# Tuning a minibinder against bacterial initiation factor IF-1

This site on translation initiation factor IF-1 poses a mixed chemical problem. Aliphatic and aromatic side chains lie among charged and polar ones, spread over strands and loops, and a helical binder has to complement both kinds at once. The binder here is an 84-residue minibinder that faces the site with helices 3 and 4.

Target sequence: MSKKDVIRARGEVTEVLPDSMYRVKLDNDHDALCVASGRMRKNFIRVVVGDRVVVEFSPYDLTRGRIVYRET

Starting binder: SMEKYKKIIADLFGEEVLKELLKYALEGVKDESAFNSAYIAFTIWLTKNKGYSEFSPEERKIIFESFKEIVEALRKKLEELENQ

Every structure and binding call here is predicted, not measured. Each trial is built on and compared with the baseline, meaning the best design so far.

## Trial 1: F64H

Binder Phe64, on helix 4, rests against target Asp5, Pro59 and Tyr60. The F64H variant, set against the baseline, is predicted to be a far weaker binder. It yields no reliable pose, so its contacts cannot be read. Histidine keeps a ring but is smaller and more polar, which probably suits the proline and tyrosine surface poorly. Phe64 stays.

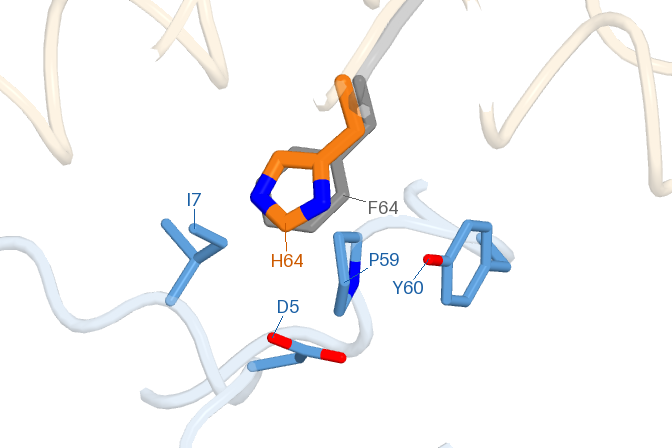
F64H, with the old side chain in gray, the new one in orange, and target Asp5, Ile7, Pro59 and Tyr60 in blue. Only one of the repeated predictions is pictured each time, with dashes for its possible hydrogen bonds; a bond that most other predictions lack is treated as absent in the text.

## Trial 2: T43I

Binder Thr43, on helix 3, touches target Leu62. With T43I, the prediction is that the binder may well bind more avidly. Ile43 keeps the contact, and binder Ile40 now reaches Leu62 too. Replacing a hydroxyl with hydrocarbon likely gives the leucine a more continuous nonpolar partner. T43I joins the baseline.

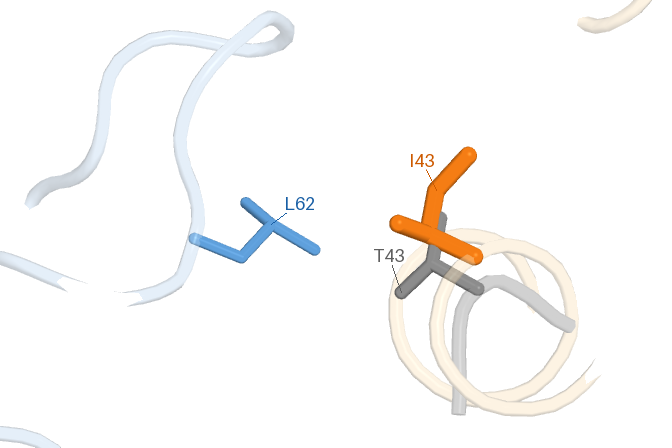
T43I beside target Leu62.

## Trial 3: E65M

Binder Glu65, on helix 4, places its negative charge near that of target Asp5. For E65M, the computed binding call is essentially unchanged. Met65 removes the like-charge pairing but finds no lasting contact, which suggests that the repulsion costs little. Glu65 stays.

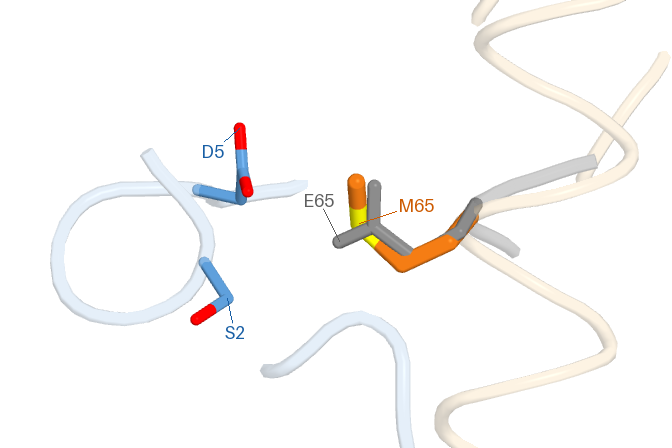
E65M with target Ser2 and Asp5.

## Trial 4: I43Y/R60F

Binder Ile43 meets target Leu62, while Arg60, on helix 4, lies against target Tyr60 and hydrogen-bonds to its backbone. Binding-wise, the I43Y/R60F variant is predicted to be impaired.

Tyr43 touches target Asp61 and Leu62 and bonds to the Leu62 backbone. Phe60 still touches Tyr60 but cannot supply arginine's hydrogen bond, and binder Asn36 loses its packing with target Arg8. These losses may outweigh the gains, though neither change is tested alone. Both are dropped.

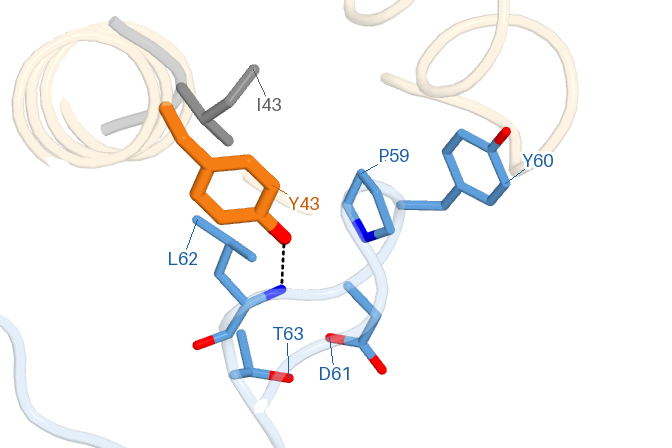
I43Y with the target stretch from Pro59 to Thr63.

## Trial 5: I40F/R60L

Binder Ile40, on helix 3, contacts target Ile7 and Leu62, and Arg60 holds target Tyr60. I40F/R60L, as modeled, appears to impair binding severely, and no trustworthy complex emerges. A phenyl ring may crowd the space that isoleucine fills, and leucine cannot make the side-chain hydrogen bond of arginine. Either change could be responsible, and neither is kept.

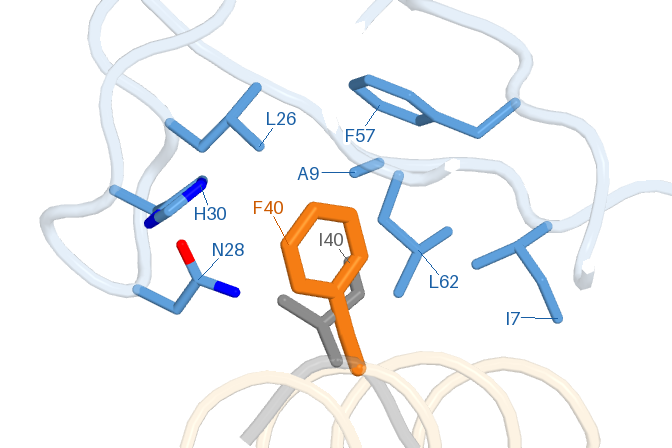
I40F among target residues including Ile7, Leu26, His30 and Leu62.

## Trial 6: V29T

Binder Val29 sits in a loop with no persistent target contact. The V29T variant is predicted to be about equivalent to the baseline as a binder. Thr29 is similar in shape and likewise unengaged, so the interface probably does not sense the added hydroxyl. Val29 stays.

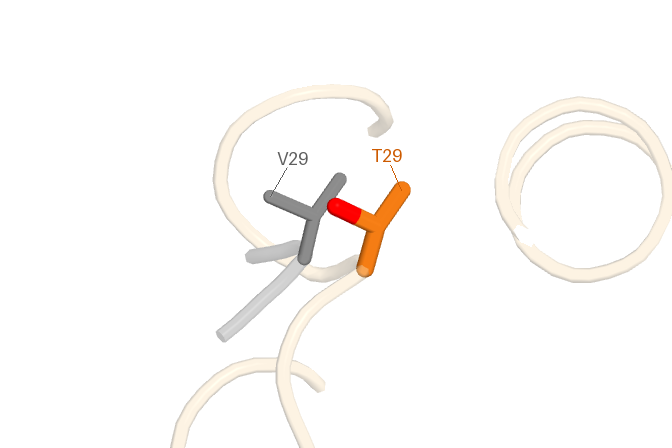
V29T, with no target residue near enough to draw.

## Trial 7: D11E/N36S

Binder Asp11, on helix 1, has no regular target partner. Asn36, on helix 3, leans on target Ile7 and Arg8 and hydrogen-bonds to the Arg8 backbone. With D11E/N36S, the binder is expected to bind much as before. Glu11 remains unengaged, while Ser36 gives up the packing but preserves the hydrogen bond. The baseline stands.

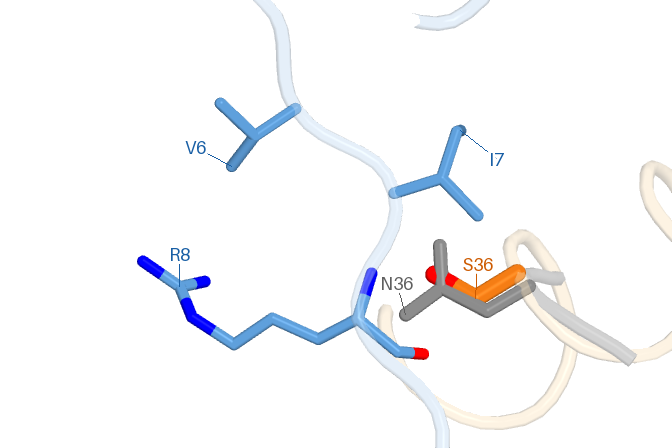
N36S with target Val6, Ile7 and Arg8.

## Trial 8: N36S

Binder Asn36, facing target Ile7 and Arg8, now changes alone. The predicted binding call for N36S is about level with the baseline. Serine again keeps only the bond to the Arg8 backbone, so a small polar group seems sufficient along this strand. The result also argues against D11E having masked an effect. Asn36 stays.

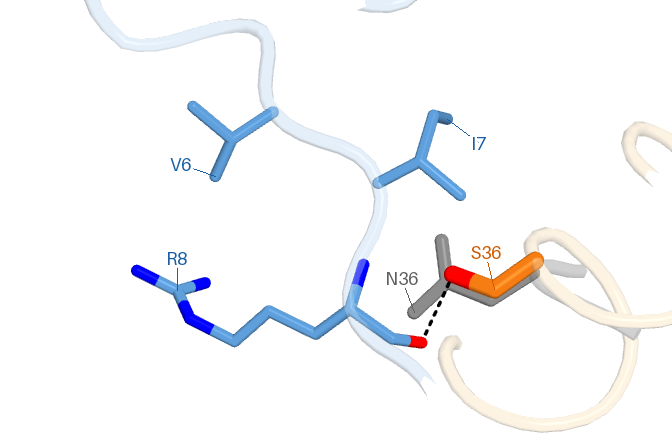
N36S beside the target segment from Val6 to Arg8.

## Trial 9: A41N

Binder Ala41, on helix 3, only grazes target Asn28. In predicted binding, the A41N variant is improved. Asn41 hydrogen-bonds to Asn28, and the likely benefit is that an amide can reach and pair with a polar loop residue to which a methyl group offers little. The baseline becomes A41N/T43I.

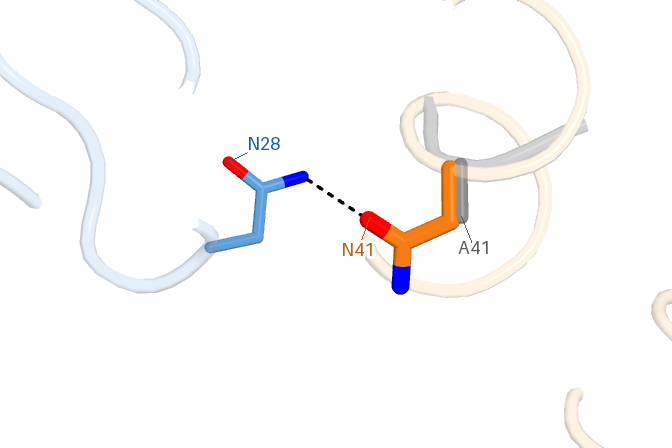
A41N beside target Asn28.

## Trial 10: Y52E

Binder Tyr52, in a loop, brushes target Pro59 and Tyr60. The change modeled here is Y52E, and it appears to impair binding. Glu52 makes only glancing contact with target Thr63, and binder Ile40 loses contact with target His30. The ring may help to seat the binder, but such light contacts do not fully explain the result. Tyr52 stays.

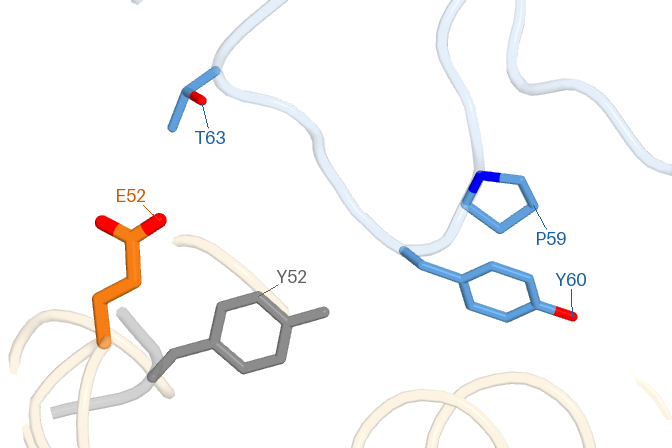
Y52E with target Pro59, Tyr60 and Thr63.

## Trial 11: I44T/F64W

Binder Ile44, on helix 3, lies against target His30, and Phe64 covers target Pro59 and Tyr60. Set against the baseline, the I44T/F64W variant is computed to be a roughly equivalent binder.

Thr44 trades His30 packing for a hydrogen bond to target Asn28. Trp64 keeps both of phenylalanine's partners, adds target Asp5 and Ile7, and hydrogen-bonds to Asp5. The changes may offset each other or both be neutral; either way, extra contacts do not guarantee a gain. Neither is kept.

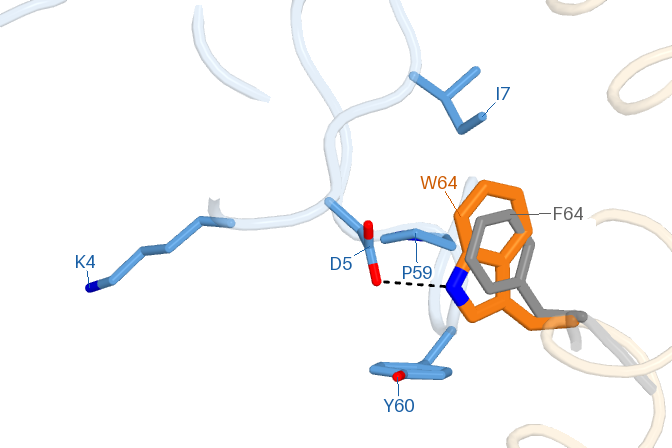
F64W with target Lys4, Asp5, Ile7, Pro59 and Tyr60.

## Trial 12: N36S

In the baseline carrying Asn41, binder Asn36 still touches target Ile7 and Arg8 and bonds to the Arg8 backbone. With N36S, the model suggests the binder may well bind just as before. Ser36 retains the backbone bond, which again seems to matter more than the packing. Asn36 stays.

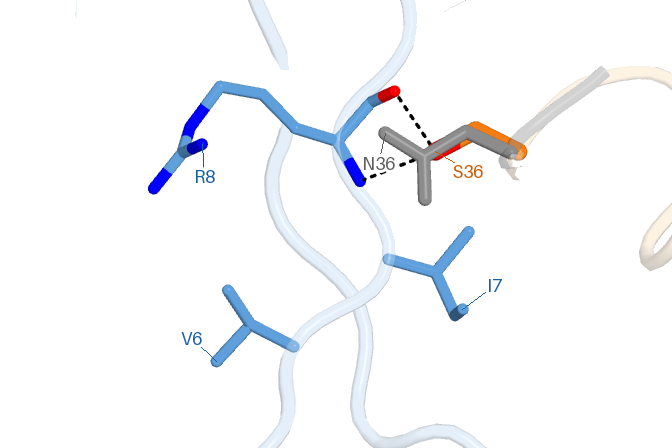
N36S and target Val6, Ile7 and Arg8.

## Trial 13: P57L/K68Y

Binder Pro57 and Lys68, both on helix 4, lack stable target contacts in this baseline, although Lys68 pairs with target Asp5 in the starting design. For P57L/K68Y, the computed binding call is improved.

Leu57 settles against target Tyr60, and Tyr68 against target Lys4. That lysine also gains a salt bridge with binder Glu32, packing with Phe35 and a hydrogen bond with Asn36. Better cover for Tyr60, enclosure of Lys4, or both could explain the gain. The two changes enter the baseline together.

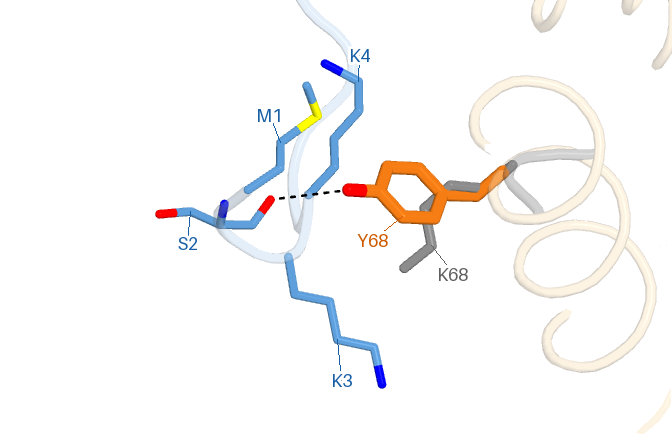
K68Y with target Met1, Ser2, Lys3 and Lys4.

## Trial 14: N36V/F64W

Binder Asn36 now bonds to target Lys4 and the Arg8 backbone while touching Ile7 and Arg8. Binder Phe64 contacts target Lys4, Pro59 and Tyr60. Binding-wise, N36V/F64W is predicted to be impaired.

Val36 retains only Ile7, and Trp64 exchanges Lys4 for Ile7. Binder Glu32 and Phe35 release Lys4, and Ile40 loses Ile7. Unlike serine, valine has no side-chain group for hydrogen bonding, which makes it a plausible cause, but tryptophan's bulk may also displace Lys4. Both changes are dropped.

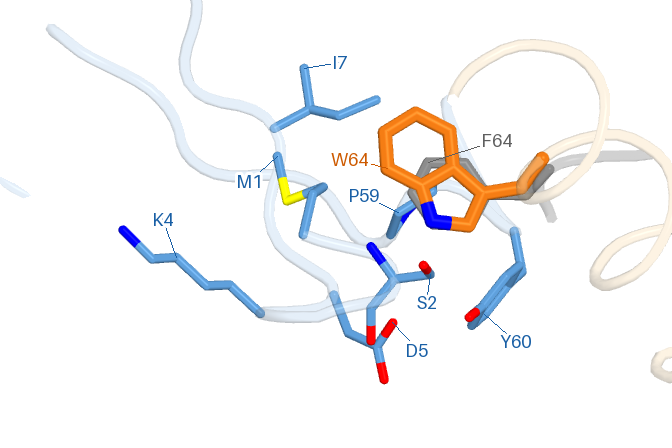
F64W among target residues including Lys4, Ile7, Pro59 and Tyr60.

## Trial 15: R60F/F64D

Binder Arg60 touches target Tyr60 and bonds to its backbone, while Phe64 spans target Lys4, Pro59 and Tyr60. R60F/F64D, as modeled, appears to impair binding greatly, leaving no dependable pose. Aspartate puts a charge where even histidine is poorly tolerated, so the loss of nonpolar surface at 64 is a likely cause. Removing arginine may add to it. The baseline stands.

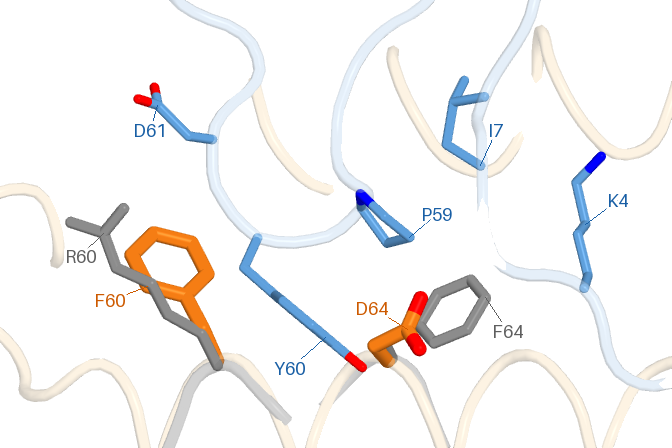
R60F/F64D laid onto the baseline's pose, with target Lys4, Ile7, Pro59, Tyr60 and Asp61.

## Trial 16: F35D

Binder Phe35, on helix 3, lies against target Lys4. The F35D variant is predicted to be a weaker binder than the baseline. Asp35 only skims target Arg8 and Arg10. Binder Asn36 gains a backbone-to-backbone hydrogen bond with Arg8 but loses its packing there, and both Glu32 and Asn36 let go of Lys4. The ring probably positions the lysine for its polar partners in a way that an opposite charge does not. Phe35 stays.

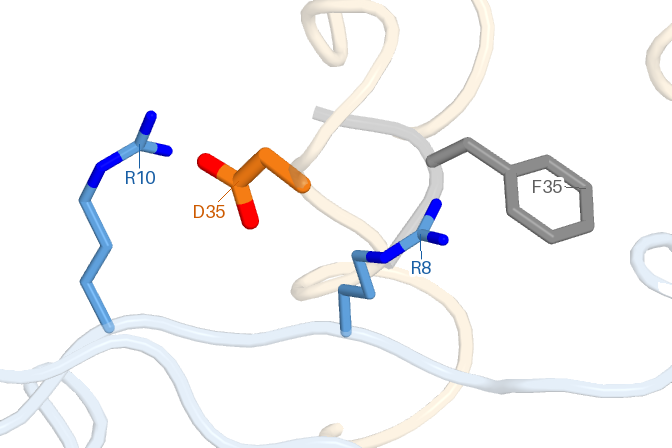
F35D, with the baseline binder laid onto the new pose beside target Arg8 and Arg10.

## Final design: A41N/T43I/P57L/K68Y

The best design is the variant from trial 13. It is predicted to bind far better than the start, with a confidently modeled interface.

Final binder: SMEKYKKIIADLFGEEVLKELLKYALEGVKDESAFNSAYINFIIWLTKNKGYSEFSLEERKIIFESFYEIVEALRKKLEELENQ

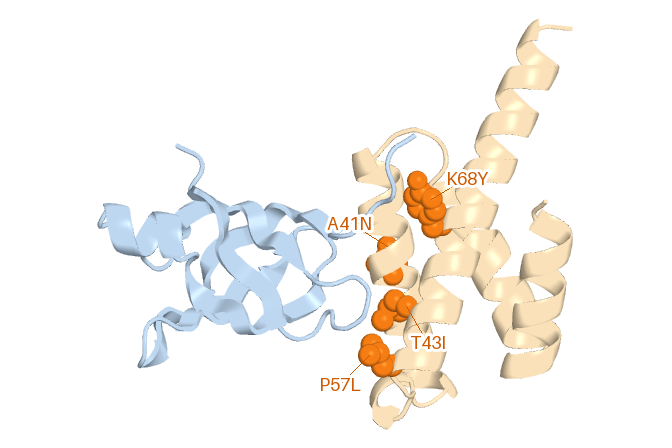
The final complex, with the target in pale blue, the binder in pale orange, and side chains that differ from the start as orange spheres.

## What IF-1 wants from a binder

The predictions favor a nonpolar center, with binder Tyr39, Ile40 and Ile43 over the target's Ile7 and Leu62 patch, and Phe64 on target Pro59 and Tyr60. Isoleucine does better than threonine at 43. Position 64 appears to need a large hydrophobic ring, though tryptophan brings no net gain in either pairing tried.

Around that center, they favor side chains that hydrogen-bond: Asn41 to target Asn28, a small polar residue at 36 to the target Arg8 backbone, and probably Arg60 to the target Tyr60 backbone, although Arg60 is never changed alone. Leu57 and Tyr68 are favored as a pair, covering target Tyr60 and Lys4, with binder Glu32, Phe35 and Asn36 also gathered around that lysine.

The predictions argue against histidine at 64 and against acids in place of the rings at 35 and 52. On the less direct evidence of paired changes, they also disfavor aspartate at 64, aromatic bulk at 40 or 43, and purely nonpolar side chains at 36 or 60.